Substitutions in an antibody Fv against a DUF427 domain-containing protein from Nonomuraea terrae

Target sequence: MKAVAGETVVAEAANEAVVMMEGNVYFPPDSVVAGVLRDSATPYTCPWKGRAQYHDVLVGETVLNDGAWSYPDVNKSAAARVGRDFSGYVAFDGRQVRIEV

Starting Fv, with heavy chain (HC) and light chain (LC) each numbered sequentially: VH: DVQLQESGPSLVKPSQTLSLTCSVTGDTVKVYSWSWIRKFPGNRLEYMGYVAPKDLTFYNPSLKSRISITRDTSKNQYYLDLNSVTTEDTATYYCANGVLEYWGQGTLVTVSA VL: DIVLTQSPATLSVTPGNSVSLSCRASQSVYDDLHWYQQKSHESPRLLIKAASTRVSGIPSRFSGSGSGTDFTLSINSVETEDFGMYFCQQWDYHLATFGGGTKLEIK

The predicted pose of the binder on its target:
Amino acid sequence: MKAVAGETVVAEAANEAVVMMEGNVYFPPDSVVAGVLRDSATPYTCPWKGRAQYHDVLVGETVLNDGAWSYPDVNKSAAARVGRDFSGYVAFDGRQVRIEV
Amino acid sequence: DVQLQESGPSLVKPSQTLSLTCSVTGDTVKVYSWSWIRKFPGNRLEYMGYVAPKDLTFYNPSLKSRISITRDTSKNQYYLDLNSVTTEDTATYYCANGVLEYWGQGTLVTVSA
Amino acid sequence: DIVLTQSPATLSVTPGNSVSLSCRASQSVYDDLHWYQQKSHESPRLLIKAASTRVSGIPSRFSGSGSGTDFTLSINSVETEDFGMYFCQQWDYHLATFGGGTKLEIK
């Protein structure tokens, strides 16, 4: 799977390496291209997954504000429900970043 | 400090739409998530749903297509619309932040002919 | 669906005595269990989050314990302002699920 911002691949992982939940593809942190994410101050806590960290996606001179998010410390109940700890995995906003299979 | 205040009608007729406003101070409705909860006679609490960043919404399935939660970031308000009400929708309605730490004072809405 | 069962339904106590309120989940919720107080004519007030973490500003006489399916709210030396309803809550994904409540009343 690939996450593509415009013409730029920002993450790529094997299909079995990603986590699929709620219509989003969560990429392992080591599958994200170095330097494309910048932490955002946008606060949000998901009721079941835990505290979110929004990221801006940086592609050349373009900034996709809050174009990605991760959960740095996934709630124990969430990891149990999903069957794996997805802490640090990165999902992309489908309105700003396209997923190619 | 975040403060929330419900406003709207106290009496609604059956089959009408119940419309409530939550006014938020001390934070912006543009970020975080913002919830509606109701308490029926007899002290039963029911979570209705919330609106999240990017206008994502999550609704209690028991309310199906009757419920809409929207926001207006220019007024720093968010709204509950509940369509086709019956007397069983008589409850005290609360707005609250998404982690249910800050609650409004609640407003009693009676559905009666 | 996860069902939260609170017991007892009503608990009568003399101020100064200690009490324990029970919440049981129909399946494991790990530590995703939160406690609220609601006094007459007031909105709910979050007391304990994540089973045992007391919210800032909540008196130390309130404490939470448990994990999995069995949870307890303890009130050490009940004060007159503590009388009211107590609810447990957990997150079934994006939806809060509440228990039926325990009424704490003066004996």

All structures and changes in binding reported here are computed predictions, not measurements.

Mutant 1. Relative to the starting design, LC p.Tyr30Arg + p.Tyr93Val greatly weakens the predicted association. Originally, Tyr30 in CDR-L1 rests against target Ser77 and Ala80, and Tyr93 in CDR-L3 against target Trp48 and Arg81. The mutant has no reliable bound structure, so the cost of losing either ring cannot be traced.

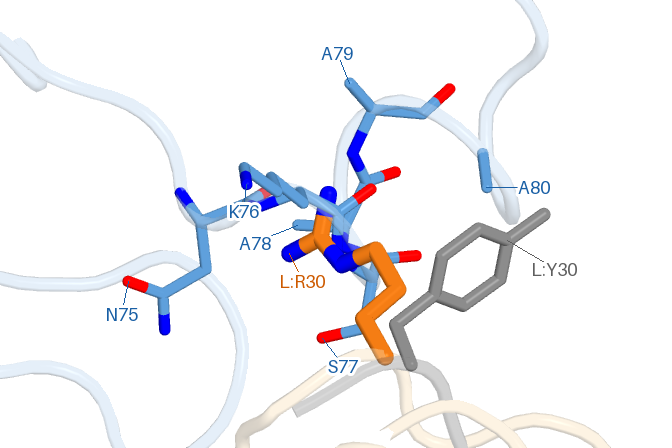
LC p.Tyr30Arg overlaid on the earlier pose near target Ser77 and Ala80, with the old side chain gray, the new one orange and target residues blue. Here and below, any dashes link polar atoms that lie close in one sampled model; the description keeps to bonds found in a majority of the models.

Mutant 2. After HC p.Pro53His + LC p.Asp92Gly + LC p.His94Val, the binder is expected to show a large loss in affinity relative to the starting design. HC Pro53 normally lies against target Tyr44, LC Asp92 grazes target Arg81, and LC His94 hydrogen-bonds to target Glu22 and Trp48. Valine cannot make those bonds, but with three changes and no dependable pose, the cause stays open.

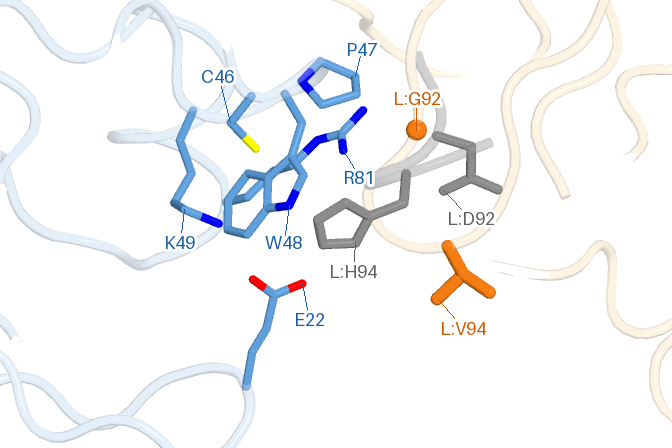
LC p.His94Val and p.Asp92Gly overlaid on the earlier pose near target Glu22, Trp48 and Arg81.

Mutant 3. Flag on HC p.Ala52Val + LC p.His94Phe: possibly no change in predicted affinity from the starting design. Phenylalanine gives up the histidine's hydrogen bonds and only brushes target Glu22 and Trp48, while the larger HC Val52 fits more closely against target Tyr44. LC Asp32 gains a salt bridge to target Arg81 as HC Lys54 loses one to target Asp93. These gains and losses may cancel.

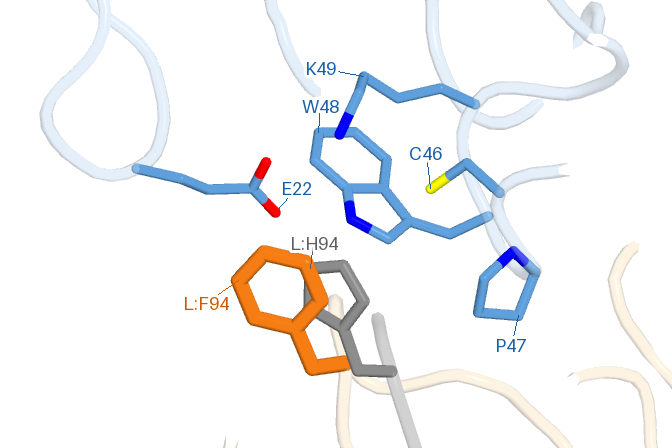
LC p.His94Phe beside target Glu22, Pro47 and Trp48.

Mutant 4. After LC p.Tyr93Arg + p.His94Asn, the modelled binder holds the target about as tightly as the starting design does. The asparagine amide preserves both hydrogen bonds to target Glu22 and Trp48, though not the ring's packing. LC Arg93 still lies along target Trp48 but leaves target Arg81, which pairs with LC Asp32. Neither ring appears indispensable.

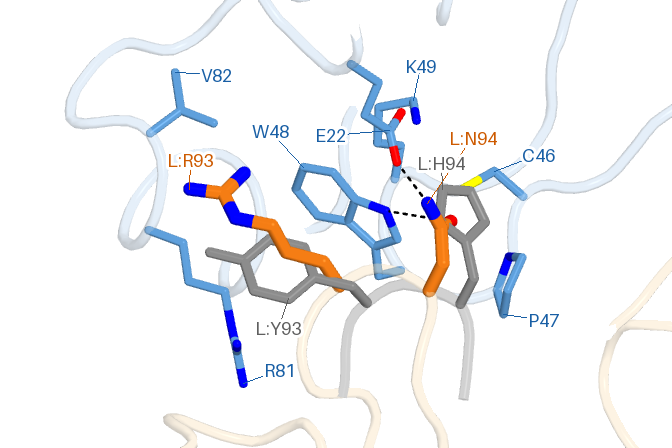
LC p.His94Asn and p.Tyr93Arg near target Glu22, Trp48 and Arg81.

Mutant 5. Relative to the starting design, HC p.Lys54Phe + LC p.Tyr93Thr weakens the predicted association. In CDR-H2, phenylalanine packs against target Arg95 and removes the lysine's like-charge encounter with it, but forfeits the salt bridge to target Asp93. LC Thr93 retains contact with target Trp48 and Arg81, while neighboring LC His94 lets go of Trp48. Either loss of a polar contact could contribute.

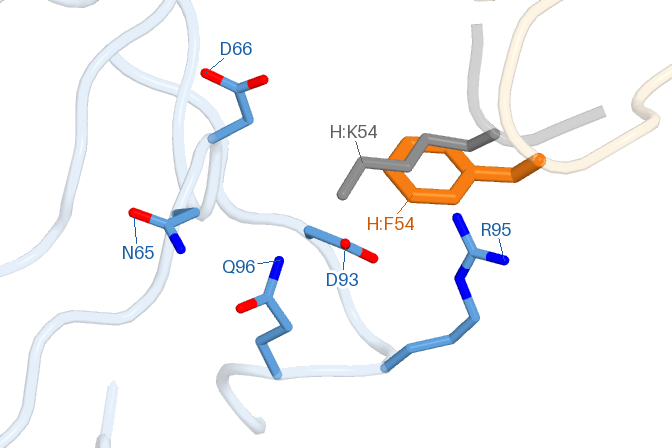
HC p.Lys54Phe among target Asp66, Asp93 and Arg95.

Mutant 6. After LC p.Tyr30Asp + p.Trp91Arg, the binder is predicted to show far lower affinity than the starting design. Trp91 in CDR-L3 normally covers target Pro47 and hydrogen-bonds through its backbone to target Arg81. A flexible cation is probably a poor replacement for an indole against proline. However, LC Tyr30 also gives up its ring beside target Ser77 and Ala80, and the mutant's placement is uncertain.

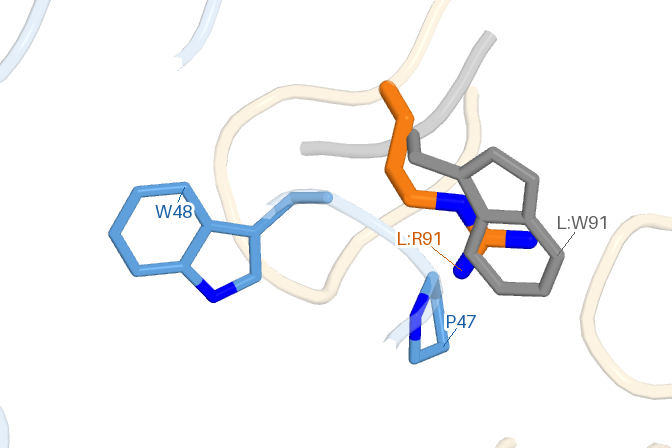
LC p.Trp91Arg beside target Pro47 and Trp48.

Mutant 7. Flag on HC p.Val31Ile + LC p.Tyr93Leu: a predicted affinity loss against the starting design. Both residues keep their partners, HC Ile31 touching target Pro43 and LC Leu93 touching target Trp48 and Arg81. HC Lys54 switches its salt bridge from target Asp93 to Asp66, and LC Trp91 loses its backbone bond to target Arg81. That lost bond may matter, since the substituted residues' own contacts explain little.

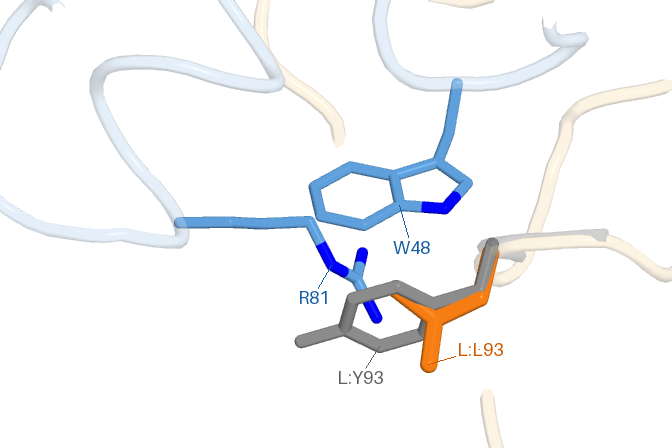
LC p.Tyr93Leu beside target Trp48 and Arg81.

Mutant 8. After HC p.Val99Tyr + LC p.Trp91Thr, the binder is expected to hold the target much more loosely than the starting design does. No trustworthy pose emerges. Tyrosine may crowd the spot where Val99 in CDR-H3 meets target Thr45, and threonine offers target Pro47 far less surface than tryptophan. Both replacements of LC Trp91 accompany large predicted losses, although neither is tested alone.

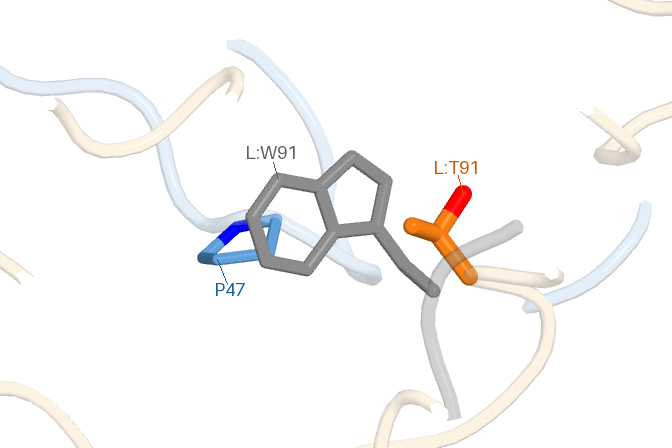
LC p.Trp91Thr beside target Pro47.

Mutant 9. Relative to the starting design, LC p.Val29Ile + p.His94Arg strengthens the predicted association. Arg94 trades the histidine's hydrogen bonds and Trp48 contact for a salt bridge with target Glu22, while Ile29, like valine, only skims target Ser77. HC Tyr32 gains contact with target Tyr44, and HC Val99 takes over from HC Tyr50 against target Pro47. The charge pair is a plausible source of the gain. Both substitutions carry forward as the best design so far.

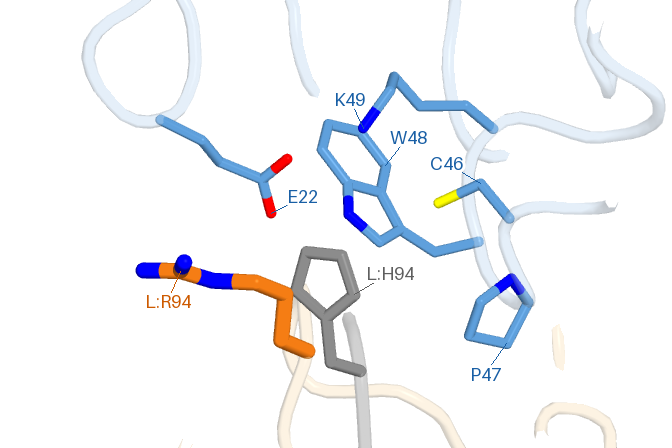
LC p.His94Arg near target Glu22, Trp48 and Lys49.

Mutant 10. After HC p.Tyr32Ser + LC p.Asp32Gln + LC p.Tyr93Ser, the binder is expected to show a steep loss in affinity relative to the best design so far. The substitutions remove the ring lying on target Pro43 and Tyr44, the charge paired with target Arg81, and the ring against target Trp48 and Arg81, respectively. Without a credible bound structure, their effects cannot be separated.

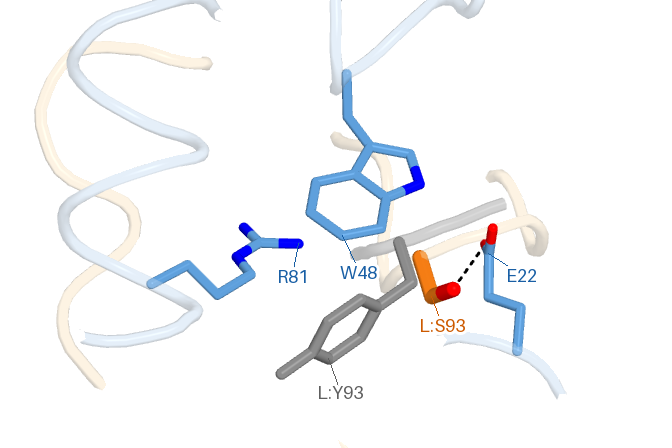
LC p.Tyr93Ser near target Glu22, Trp48 and Arg81.

Mutant 11. Flag on LC p.Tyr93Arg + p.Arg94Asp: a large predicted affinity loss against the best design so far. Asp94 replaces the salt bridge to target Glu22 with two neighboring negative charges, and HC contacts with target Tyr44 and Pro47 also fall away. LC Arg93 keeps target Trp48 but not Arg81, just as in mutant 4, where it is tolerated. Repulsion at LC position 94 is therefore the likelier cause.

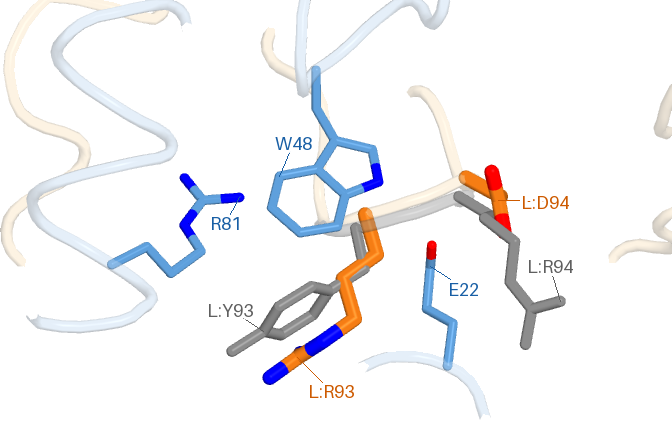
LC p.Tyr93Arg and p.Arg94Asp near target Glu22, Trp48 and Arg81.

Mutant 12. After HC p.Tyr32Val + LC p.Asp32Thr, the modelled binder holds the target far more loosely than the best design so far does. In CDR-H1, valine still touches target Pro43 but loses the backbone hydrogen bond to it and the contact with target Tyr44. Target Arg81 loses both its salt bridge to LC position 32 and its bond to the LC Trp91 backbone. A new salt bridge between HC Asp55 and target Arg95 apparently cannot compensate.

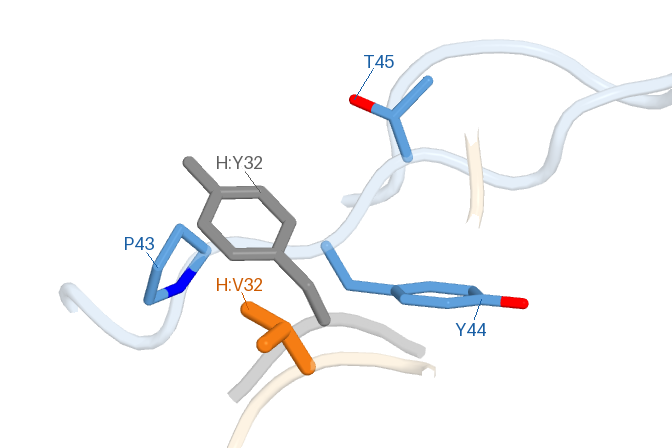
HC p.Tyr32Val beside target Pro43, Tyr44 and Thr45.

Mutant 13. Relative to the best design so far, HC p.Ser33His + LC p.Tyr30Lys + LC p.Tyr93Asp sharply weakens the predicted association. HC Ser33 sits just within reach of target Tyr44, where histidine may be too bulky. Charged residues also replace the LC rings against target Ser77 and Trp48. The mutant cannot be placed with confidence, so crowding remains a guess.

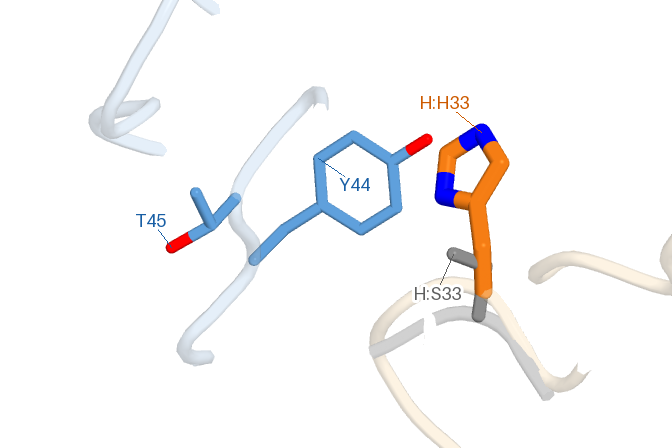
HC p.Ser33His overlaid on the earlier pose beside target Tyr44 and Thr45.

Mutant 14. After LC p.Tyr30Ser + p.Tyr93Arg, the binder is predicted to show a gain in affinity over the best design so far. Ser30 keeps target Ser77 and releases Ala80, while Arg93 packs against target Trp48 and Arg81 despite sharing the latter's charge. New salt bridges join LC Asp31 to target Lys76 and LC Asp92 to target Arg81. These may outweigh the repulsion and the loss of HC Tyr32's backbone bond to target Pro43. Both substitutions carry forward.

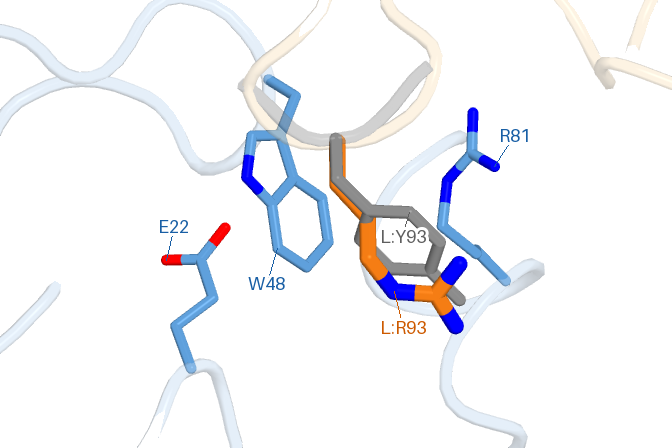
LC p.Tyr93Arg near target Glu22, Trp48 and Arg81.

Mutant 15. Flag on HC p.Ser33Met + p.Val99Asn: a large predicted affinity loss against the best design so far. Methionine reaches farther than serine and packs against target Tyr44 and Pro47. Asn99, however, makes no stable contact where valine meets target Thr45 and Pro47. The added packing apparently fails to replace that compact hydrophobic fit, or itself displaces it.

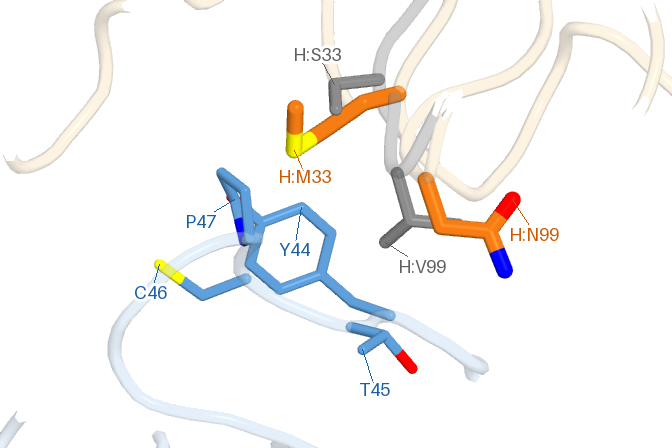
HC p.Ser33Met and p.Val99Asn along target Tyr44, Thr45 and Pro47.

Mutant 16. After HC p.Tyr32Asp + p.Trp34Val + p.Leu56Phe, the binder is expected to hold the target more tightly than the best design so far does. Asp32 keeps the contacts with target Pro43 and Tyr44 and adds a hydrogen bond to the target Thr45 backbone, a good partner for a carboxylate. HC Ala52 closes on Tyr44, HC Val31 leaves Pro43, and HC Lys54 moves its salt bridge from target Asp93 to Asp66. Positions 34 and 56 make no lasting target contact before or after, but could contribute indirectly. All three substitutions carry forward.

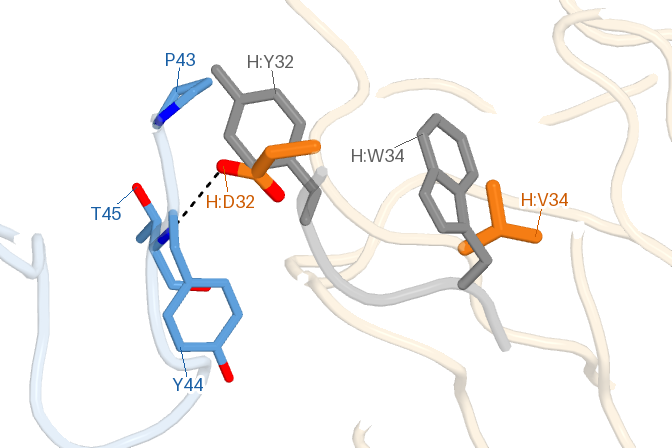
HC p.Tyr32Asp and p.Trp34Val shown with target Pro43, Tyr44 and Thr45.

Mutant 17. Relative to the best design so far, HC p.Asp32Val + LC p.Asp32Ser + LC p.Arg94Met greatly weakens the predicted association. HC Val32 keeps target Pro43 but loses Tyr44 and the Thr45 backbone bond, and LC Ser32 draws back from target Ser77. LC Met94 exchanges the salt bridge to target Glu22 for packing on Pro47 and Trp48. Target Arg81 also loses its bonds to LC Trp91 and Asp92, so the decline may reflect several missing polar contacts.

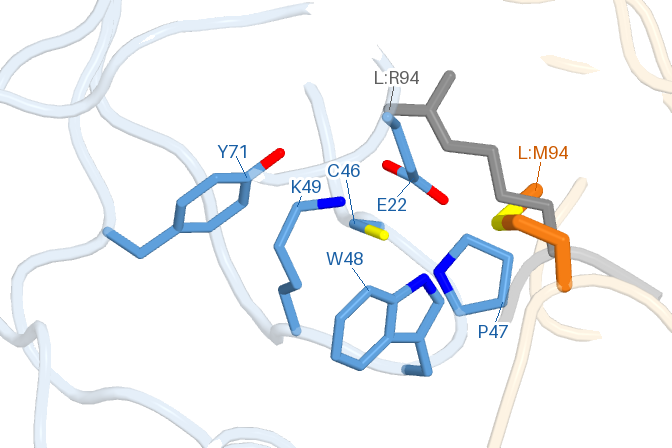
LC p.Arg94Met near target Glu22, Pro47 and Trp48.

Mutant 18. After LC p.Asp31Glu + p.Arg94Ile, the binder is predicted to show parity in affinity with the best design so far, and the pair is not kept. Asp31 by now only grazes target Lys76 and Ser77, whereas the longer glutamate packs against both and hydrogen-bonds to the Ser77 backbone. Ile94 gives up the salt bridge to target Glu22, but escapes the like charge of target Lys49 and packs on Pro47 and Trp48. These changes may balance, suggesting that the salt bridge is replaceable.

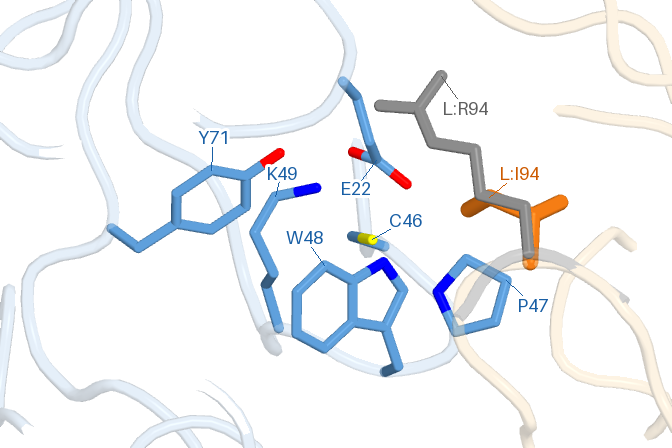
LC p.Arg94Ile near target Glu22, Pro47, Trp48 and Lys49.

The overall best design is mutant 16, with a confidently modelled interface and far stronger predicted binding than the start. It carries HC p.Tyr32Asp + p.Trp34Val + p.Leu56Phe and LC p.Val29Ile + p.Tyr30Ser + p.Tyr93Arg + p.His94Arg.

Final sequence: VH: DVQLQESGPSLVKPSQTLSLTCSVTGDTVKVDSVSWIRKFPGNRLEYMGYVAPKDFTFYNPSLKSRISITRDTSKNQYYLDLNSVTTEDTATYYCANGVLEYWGQGTLVTVSA VL: DIVLTQSPATLSVTPGNSVSLSCRASQSISDDLHWYQQKSHESPRLLIKAASTRVSGIPSRFSGSGSGTDFTLSINSVETEDFGMYFCQQWDRRLATFGGGTKLEIK

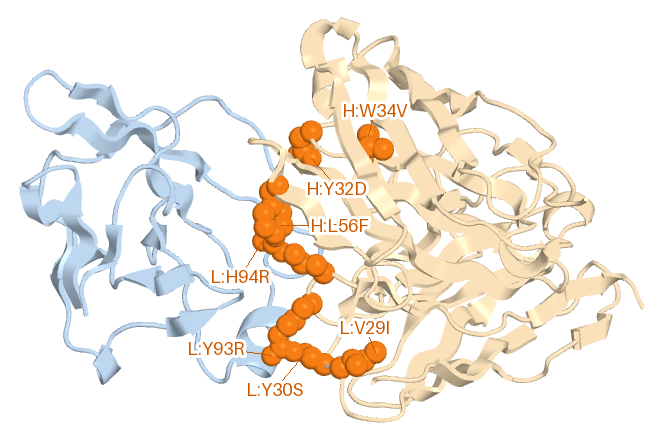
The whole final complex, with the target pale blue, the binder pale orange and side chains that differ from the start as orange spheres.

The predictions favor a binder that covers the target loop from Pro43 to Trp48 and matches the charges around it, though no substitution is tested alone. On the HC, they favor an aspartate at 32 that reaches the target Thr45 backbone, Ala52 and Pro53 against target Tyr44, a lysine at 54 for target Asp66, and a compact hydrophobic residue at 99 against target Thr45.

On the LC, they favor Trp91 over target Pro47, with its backbone and Asp92 engaging target Arg81. Ser30 and Asp32 suit the contact with target Ser77, and Arg93 supplies a long side chain along target Trp48. Arginine at 94 complements target Glu22, although neutral polar and hydrophobic residues can be tolerated there in some combinations.

The changes to avoid, judging from the combinations that lose predicted affinity, are a negative charge at LC 94, valine or serine at HC 32, bulk at HC 33, and replacement of LC Trp91, LC Asp32 or HC Val99.